Student: An asparagine in a loop stands out on this mostly helical site of 5-carboxymethyl-2-hydroxymuconate isomerase. The binder is an antibody Fv.

The target sequence is: MPHCIVEHSSSIDSKNVNQKVFQGALESNIFEPDGSDIKVRSIAYEHYQTGSLEENFVHVTLRILSGRSAQEKLLLSNSVISKLRSIHLVNASLTVEVVDIDRNSYTKQIV

The starting design is: VH: QVQLVQSGAEVKKPGSSVKVSCKASGGTFDLYYIHWVRQAPGQGLEWIGRIISLIVTANYNQKFKGRATITADKSTSTAYMELSSLRSEDTAVYYCARADFFGIEGFAYWGQGTLVTVSS VL: QIQLTQSPSSLSASVGDRVTITCSASSSIDSVYWYQQKPGKAPKAWIYYTDELASGVPSRFSGSGSGTDYTLTISSLQPEDFATYYCQQNELFLWTFGGGTKVEIK

Co-folded model of the target and the binder:
């Protein structure tokens, strides 16, 4: 049940990045094969400070229900960052992290 | 340092099965996909499928679904590809391959290949 | 399914020539990978992510492209470059190879 949150510098194309994050999560093989539970969204930052000023960034937070091993989480984050690398972003820092959602307090309904 | 060592050449009759092994060394076996790719004589490369033993998950090229079975044994760091109902068109060199990093990337490491010959 | 069409299927060139190999996808993709294969040997990873040379690959090799059209270029062909070159893509659980381009040295 991944909620994939993309934060990026405003010059980055959100749609392409979102597609790659979705593909990376799907191809990790740890979620539903049809991708039905994968949700990706993004926010662009106009104002930010990175290392050598004006360096672009893409940071992905993959929020998943608790219970996955550290190795499974690393498989997921590496699958996502590998897909992000495929789109040849110019002068960008790419980072991906995996964060547990507390399973005991998570609820979902489809309306 | 990563090495993939495959089982030896096989001669098979039509209608039989073959099981090719791929022993990995020099890394953490269960964290990587092991892919299987074949090459018929004088032909190009054709992807068969892959497995990752961490989550015991295999994916197949639809062309081989129902005939190919890919498995892995963590205790021996060995992946296997079994192809059933063999035909002369299955004569090929069968390779195992692995990416350089976790996840899905180009194939940095290849086994030496296993020639499977299907003839009556 | 995405199909990759390589052209030419074979070529013959002299040492020092500039050689260009193309890989065309049936629909838009983000990157290709290139492999070099010599007779009787397993393929070797040659170019990752369209334009990133694998370790040990000479700088006379380069890759480029986007969308449906990708190229591998050898700026000055050398005798050791005799091989078959394959492009590959890996979108959505499907690893598809081009048909290969055989490069022969005159």
């Amino acid at each position: 049940m991944p909620h994939c949150i993309v934060e990026h510098s405003s010059s980055i194309d959100s749609k392409n990045v979102n597609q790659k994050v979705f593909q990376g999560a799907l191809e990790s093989n740890i979620f539903e094969p049809d991708g039905s539970d994968i949700k990706v969204r993004s926010i662009a930052y106009e104002h930010y400070q990175t290392g050598s000023l004006e360096e672009n960034f893409v940071h992905v937070t993959l929020r998943i229900l608790s219970g996955r091993s550290a190795q499974e989480k690393l498989l997921l984050s590496n699958s996502v960052i590998s897909k992000l690398r495929s789109i040849h972003l110019v002068n960008a820092s790419l980072t991906v992290e995996v964060v547990d959602i507390d399973r005991n307090s998570y609820t979902k309904q489809i309306v | 340092q990563v090495q993939l060592v495959q089982s030896g050449a096989e001669v098979k009759k039509p209608g039989s099965s073959v099981k090719v092994s791929c022993k990995a060394s020099g890394g953490t076996f269960d964290l990587y996909y092991i892919h299987w790719v074949r090459q018929a004589p004088g032909q190009g490369l054709e992807w068969i499928g892959r497995i990752i033993s961490l989550i015991v998950t295999a994916n197949y090229n639809q062309k081989f679904k129902g005939r190919a079975t890919i498995t892995a044994d963590k205790s021996t760091s060995t992946a296997y590809m079994e192809l059933s109902s063999l035909r002369s068109e299955d004569t090929a060199v069968y390779y195992c391959a692995r990416a350089d990093f976790f996840g899905i990337e180009g194939f940095a490491y290849w086994g030496q290949g296993t020639l499977v010959t299907v003839s009556s | 399914q995405i199909q990759l069409t390589q052209s030419p299927s074979s070529l013959s060139a002299s040492v020092g020539d500039r050689v260009t190999i193309t890989c065309s996808a049936s629909s838009s993709i983000d990157s290709v990978y290139w492999y070099q294969q010599k007779p009787g040997k397993a393929p070797k990873a040659w170019i990752y992510y369209t334009d990133e040379l694998a370790s040990g690959v000479p700088s006379r090799f380069s890759g480029s492209g986007s969308g449906t059209d990708y190229t591998l270029t050898i700026s000055s062909l050398q005798p050791e470059d005799f091989a078959t070159y394959y492009c590959q893509q890996n979108e959505l659980f499907l690893w598809t190879f081009g048909g290969g381009t055989k490069v022969e040295i005159k």

How should I read the comparisons?

Tutor: Every structure and binding effect here is computed, and none is measured. HC and LC mark the binder's heavy and light chains, each numbered sequentially rather than by an antibody scheme; residues without a chain label are the target's. Each variant is built on and compared with the template, the best design so far.

Student: HC Arg50 hydrogen-bonds to the backbone of target Glu27. What does HC Arg50Ser do?

Tutor: Predicted affinity is far lower, and the binder can no longer be placed reliably. Serine is probably too short to reach that backbone.

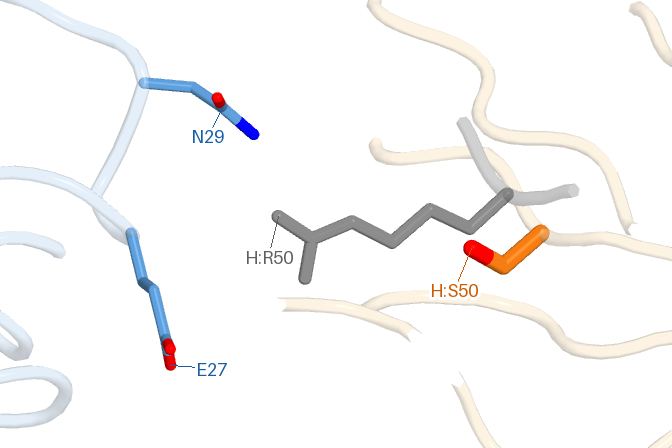
HC Arg50Ser beside target Glu27 and Asn29, with the old side chain gray, the new one orange and target residues blue. Here and below, any dashes link polar atoms that lie close in one sampled model; the text follows the consensus of the predictions, so the two can differ.

Student: LC Phe93 lies against target Leu26, Glu27 and the loop asparagine, Asn29. What about LC Phe93Lys?

Tutor: It is a poorer predicted binder. Lysine keeps the Glu27 contact and hydrogen-bonds to Asn29, but leaves Leu26. The new bond may not repay the cost of partly burying a charge.

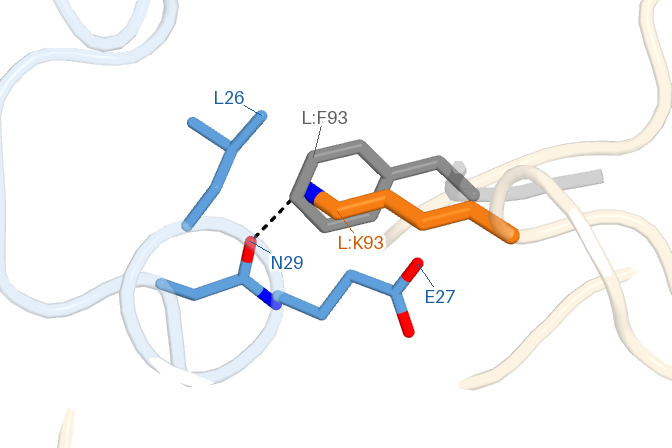
LC Phe93Lys with target Leu26, Glu27 and Asn29.

Student: HC Phe102 only grazes target Asn78. Does HC Phe102Tyr matter?

Tutor: Predicted affinity is about the same, so the template stays. Tyrosine also just brushes Asn78, and its hydroxyl apparently finds no partner.

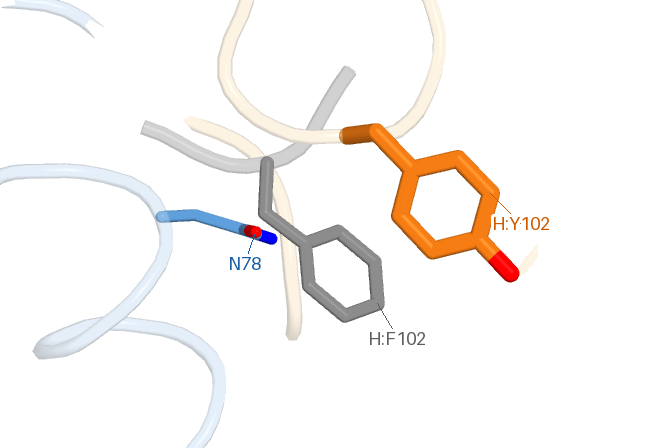
HC Phe102Tyr near target Asn78, with the old binder laid onto the new pose.

Student: Consider HC Leu31Asn/Tyr33Val with LC Glu52Asp/Phe93Met. In order, the old residues touch target Gln71, touch Leu75, form a salt bridge with Arg85, and cover Leu26, Glu27 and Asn29.

Tutor: Predicted affinity hardly moves, and none is kept. LC Asp52 preserves the salt bridge, but both HC positions lose steady contact, LC Met93 touches only Glu27, and LC Leu92 loses its backbone bond to Glu27. The contacts don't explain why these losses cost so little.

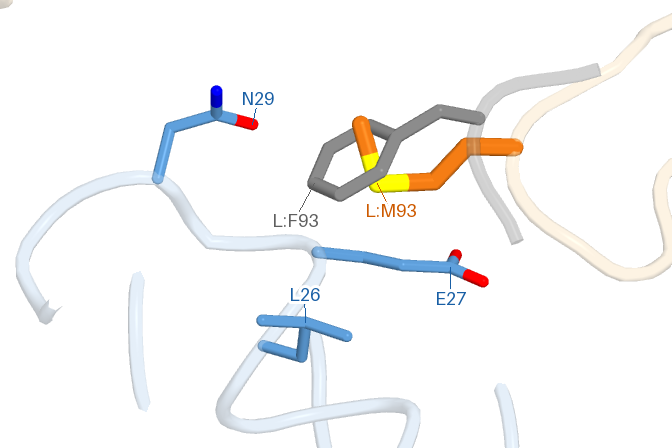
LC Phe93Met with target Leu26, Glu27 and Asn29.

Student: HC Asn59 hydrogen-bonds to target Asn29. How does HC Asn59Ile fare?

Tutor: The modelled interface deteriorates. Isoleucine scarcely reaches Asn29 and its side chain cannot hydrogen-bond, which suggests the target's amide needs a polar partner here.

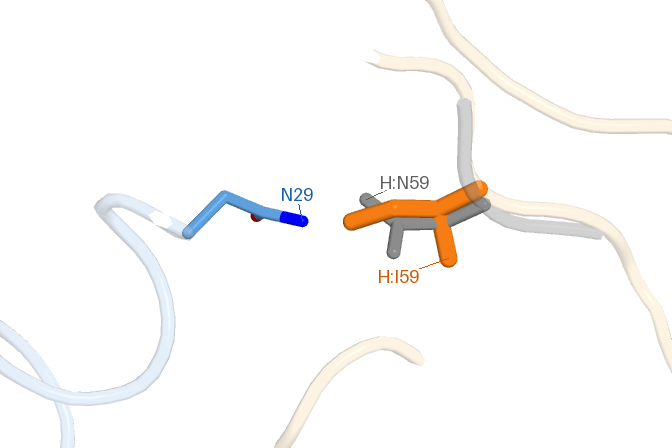
HC Asn59Ile beside target Asn29.

Student: HC Thr57 rests against that same asparagine. And HC Thr57Ser?

Tutor: Predicted affinity is higher, and this becomes the template. Serine keeps the contact and adds a hydrogen bond to Asn29, perhaps because its hydroxyl turns more freely without threonine's methyl. Elsewhere, HC Ile55 gains Leu75 and LC Phe93 leaves Asn29.

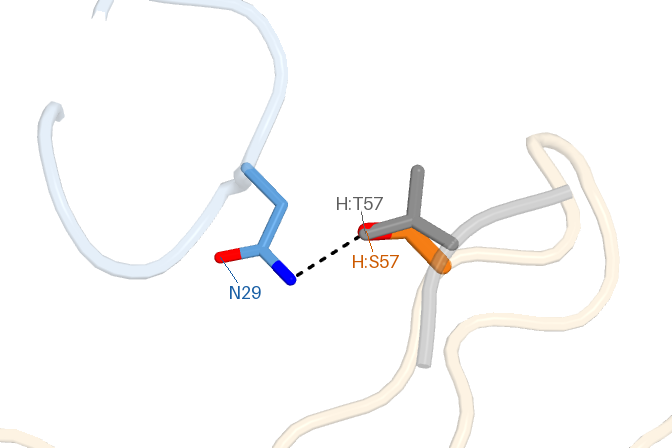
HC Thr57Ser beside target Asn29.

Student: What of HC Asp30Asn/Phe102Tyr/Ile104Pro? The old contacts are all faint: the first with target Gln71, the second with Asn78, the third with Ser82 and Arg85.

Tutor: The modelled interface improves, and all three carry forward. HC Asn30 hydrogen-bonds to Gln71, HC Tyr102 settles against Leu74 and Asn78, and HC Pro104 grazes Arg85. Tyrosine alone made no difference earlier, so proline may shape the loop to seat the ring, but no single substitution can be credited.

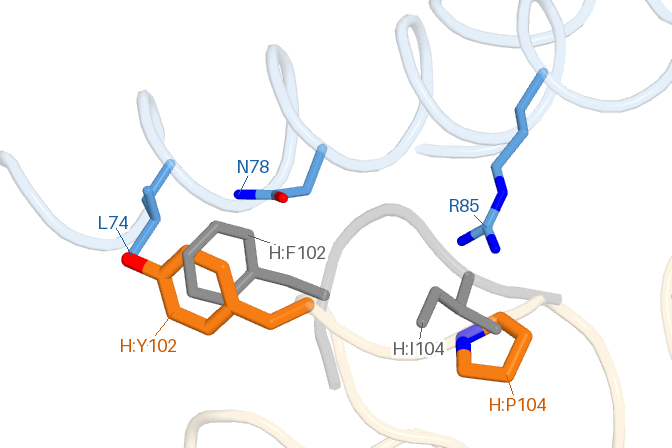
HC Phe102Tyr/Ile104Pro with target Leu74, Asn78 and Arg85.

Student: Take LC Tyr49His/Glu91Ser/Phe93Tyr. LC Tyr49 contacts target Arg85, Ser86 and His88; LC Glu91 pairs with Lys20 and bonds to Gln23; LC Phe93 meets Leu26 and Glu27.

Tutor: This is a poorer predicted binder. LC Tyr93 adds hydrogen bonds to Asn29 and the Leu26 backbone, but LC His49 retains only His88, and LC Ser91 loses the salt bridge. The bonds from LC Ser31 to His88 and LC Asn90 to Lys83 also go. These losses plausibly outweigh the gains.

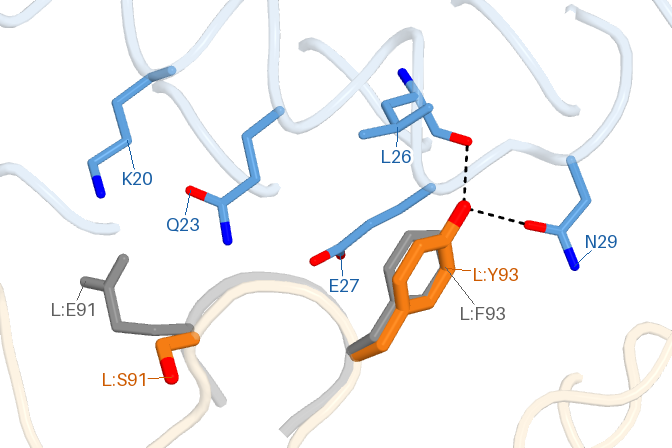
LC Glu91Ser/Phe93Tyr with target Lys20, Gln23, Leu26, Glu27 and Asn29.

Student: And LC Ser31Asp/Tyr49Phe/Asp51Asn? LC Ser31 bonds to target His88 and the Ser86 backbone, LC Tyr49 sits as before, and LC Asp51 skims His88.

Tutor: Predicted affinity is lower. LC Asp31 keeps the bond to His88 but not to Ser86, LC Phe49 leaves Ser86, and LC Asn51 stays peripheral. LC Asp30 also loses packing against Lys20 and Ile87, and LC Glu91 its salt bridge, so the combination may unsettle neighbouring loops.

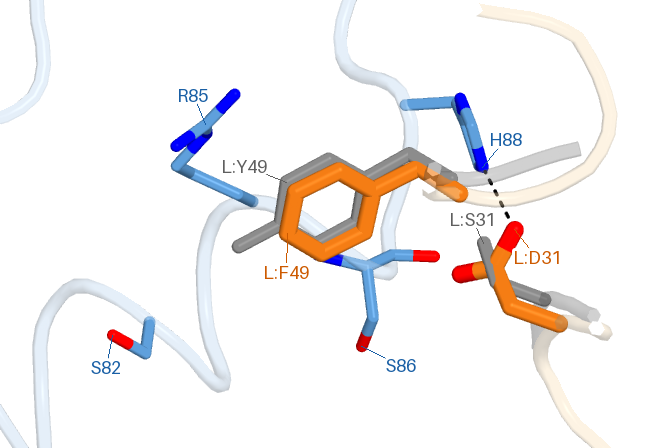
LC Ser31Asp/Tyr49Phe with target Ser82, Arg85, Ser86 and His88.

Student: How about HC Phe101Ile/Glu105Leu with LC Leu92Thr/Phe93Leu? HC Phe101 touches target Leu75. HC Glu105 lies on Ser82 and forms a salt bridge with Lys83, close to Glu27. Both LC residues contact Leu26 and bond through their backbones to Glu27.

Tutor: It is a better predicted binder and the new template. HC Ile101 keeps Leu75, and HC Leu105 lies on Ser82 and Lys83. LC Thr92 makes only glancing contacts, LC Leu93 touches just Glu27, and LC Tyr49 gains a bond to the Ser82 backbone. Removing repulsion from Glu27 may outweigh the lost salt bridge, though no variant isolates that substitution.

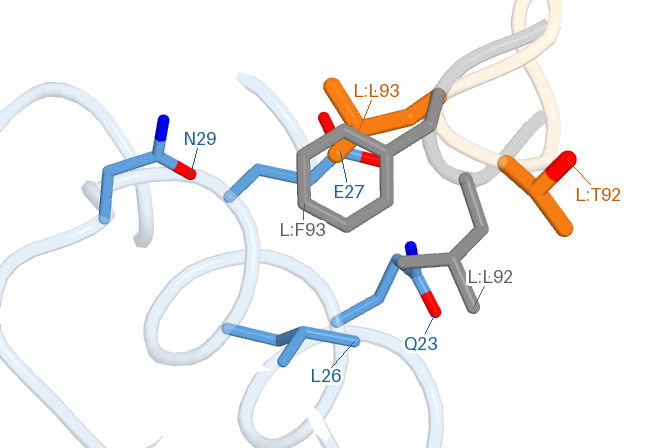
LC Leu92Thr/Phe93Leu with target Gln23, Leu26, Glu27 and Asn29.

Student: In this template HC Asn30 only brushes target Gln71, HC Gly103 skims Ser82 and Arg85, and LC Glu52 pairs with Arg85. What follows from HC Asn30Asp/Gly103Asn with LC Glu52Asp?

Tutor: Predicted affinity is essentially unchanged, and the template stands. HC Asp30 remains marginal, HC Asn103 has no stable contact, and LC Asp52 keeps the salt bridge. Either acid seems able to reach Arg85.

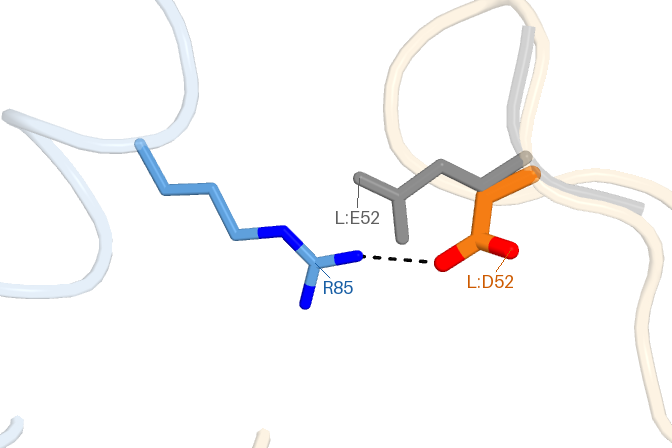
LC Glu52Asp beside target Arg85.

Student: Consider HC Tyr33Arg/Ser57Asp/Asn59His with LC Ser31Asp. HC Tyr33 leans on target Leu75, HC Ser57 and HC Asn59 bond to Asn29, and LC Ser31 contacts Ser86 and His88.

Tutor: The modelled interface deteriorates sharply, leaving no trustworthy arrangement to inspect. Placing a charge by Leu75 while replacing two partners of Asn29 could be responsible, but the effects cannot be separated.

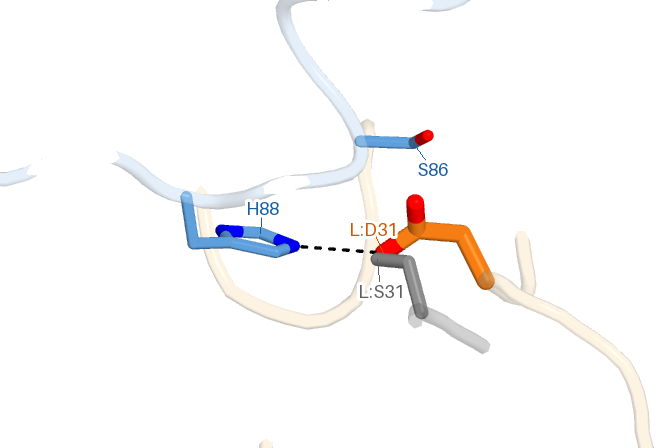
LC Ser31Asp with target Ser86 and His88.

Student: What about HC Ile55Leu/Ile101Phe/Gly103Asn with LC Leu94Pro? HC Ile55 touches target Asn29, HC Ile101 touches Leu75, HC Gly103 skims Ser82 and Arg85, and LC Leu94 has no lasting contact.

Tutor: Predicted affinity is lower, despite new contacts. HC Leu55 spreads onto Ile30, Glu72 and Leu75, HC Phe101 shifts to Leu74 and Asn78, and HC Asn103 bonds to Arg85. However, HC Tyr33, HC Leu54 and HC position 101 all leave Leu75. That rearrangement may be costly, or LC Pro94, still off the target, may distort its loop.

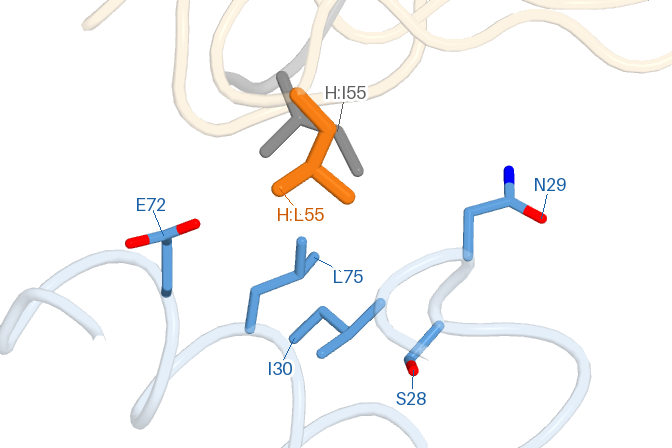
HC Ile55Leu with target Ser28, Asn29, Ile30, Glu72 and Leu75.

Student: And HC Arg50Tyr/Ile55Trp with LC Asp30Leu? HC Arg50 bonds to the target's Glu27 backbone, and HC Ile55 touches Asn29. LC Asp30 pairs with Lys20, bonds to Asn16 and contacts Ser86 and Ile87.

Tutor: That is a far poorer predicted binder. HC Tyr50 keeps the backbone bond and adds one to Asn29. HC Trp55 reaches Ile30, Glu72 and Leu75, while HC Leu54 loses the latter two. LC Leu30 touches Asn16 and Lys20 without either polar interaction. Lost charge pairing and crowding by tryptophan are plausible causes.

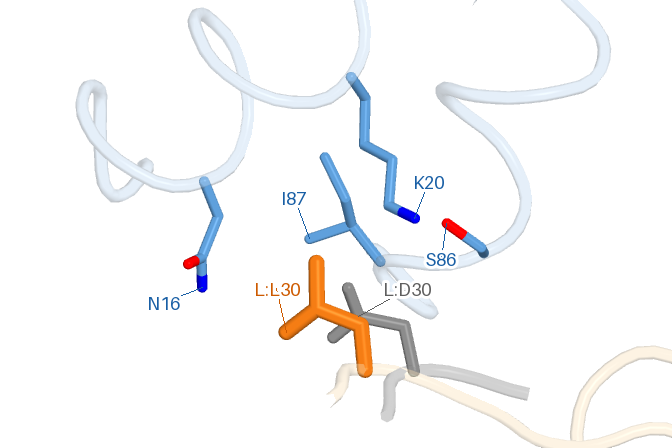
LC Asp30Leu with target Asn16, Lys20, Ser86 and Ile87.

Student: Take HC Ile55Ala with LC Ser31Tyr/Tyr49Arg/Glu52Leu. The isoleucine meets target Asn29, while the LC residues together hold Ser82, Arg85, Ser86 and His88.

Tutor: Predicted affinity is much lower, and no dependable binding geometry emerges. Removing Arg85's acidic partner while adding an arginine nearby probably turns attraction into repulsion, though the other substitutions may contribute.

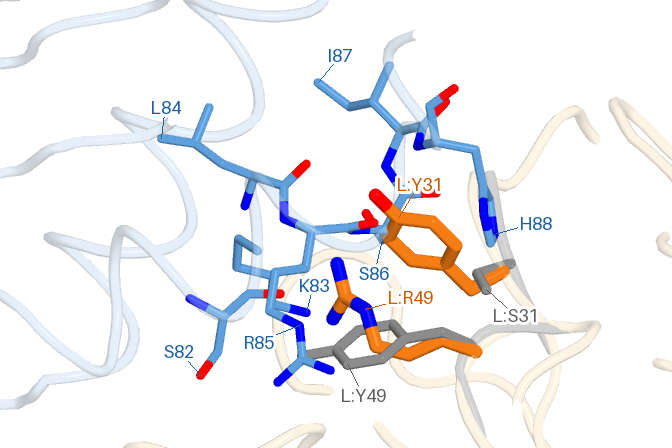
LC Ser31Tyr/Tyr49Arg along target Ser82 to His88, with the variant laid onto the earlier design's pose.

Student: What does HC Ile55Leu/Gly103Ile with LC Asn90Ser/Thr92Gly do? The HC residues sit as before, LC Asn90 bonds through its backbone to target Lys83, and LC Thr92 grazes Gln23, Glu27 and Lys83.

Tutor: The modelled interface deteriorates. HC Leu55 adds Glu72, but LC Ser90 loses Lys83, and HC Ile103 and LC Gly92 hardly touch the target. HC Ile52 leaves Leu75, while HC Leu105 and LC Tyr49 lose their Ser82 contacts. Smaller residues may loosen the LC loop, though both variants containing HC Leu55 lose ground, so it could share the blame.

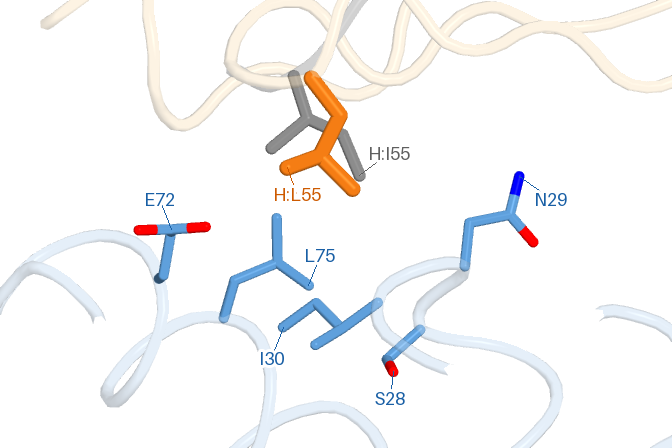
HC Ile55Leu with target Ser28, Asn29, Ile30, Glu72 and Leu75.

Student: Which design comes out best overall?

Tutor: The one carrying HC Asp30Asn/Thr57Ser/Phe101Ile/Phe102Tyr/Ile104Pro/Glu105Leu and LC Leu92Thr/Phe93Leu. Its predicted affinity is far higher than the starting design's, and its interface is modelled with confidence.

Its sequence is: VH: QVQLVQSGAEVKKPGSSVKVSCKASGGTFNLYYIHWVRQAPGQGLEWIGRIISLIVSANYNQKFKGRATITADKSTSTAYMELSSLRSEDTAVYYCARADIYGPLGFAYWGQGTLVTVSS VL: QIQLTQSPSSLSASVGDRVTITCSASSSIDSVYWYQQKPGKAPKAWIYYTDELASGVPSRFSGSGSGTDYTLTISSLQPEDFATYYCQQNETLLWTFGGGTKVEIK

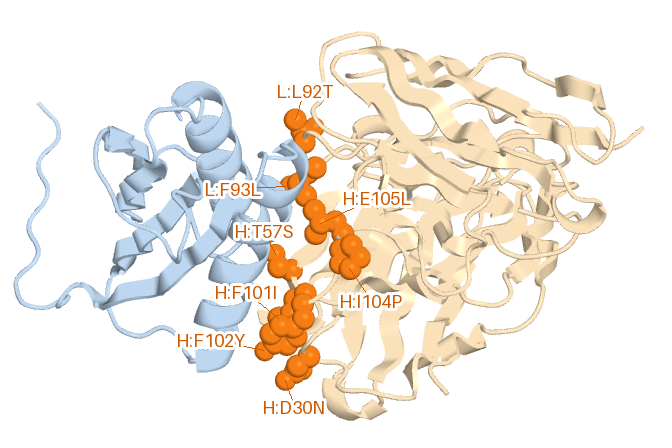
The whole final complex, with the target pale blue, the binder pale orange and side chains that differ from the start as orange spheres.

Student: So what does this target want from a binder?

Tutor: At the target's Asn29 loop, the predictions favor compact, neutral hydrogen-bonding partners, HC Ser57 and HC Asn59, with the long HC Arg50 reaching the Glu27 backbone. Around Leu75 they favor hydrophobic cover from HC Tyr33, HC Ile52, HC Leu54 and HC Ile101. HC Tyr102 on Asn78, HC Pro104 and an uncharged HC Leu105 over Ser82 and Lys83 are supported only as parts of combinations.

The target's basic residues appear to want acids: LC Asp30 and LC Glu91 for Lys20, and either acid at LC position 52 for Arg85. The small LC Ser31 and aromatic LC Tyr49 hold Ser86 and His88.

The predictions argue against serine at HC position 50, isoleucine at HC position 59 and lysine at LC position 93. Combined substitutions also caution against removing those acids, adding positive charge beside Leu75 or Arg85, and gaining contacts at the expense of the existing packing around Leu75.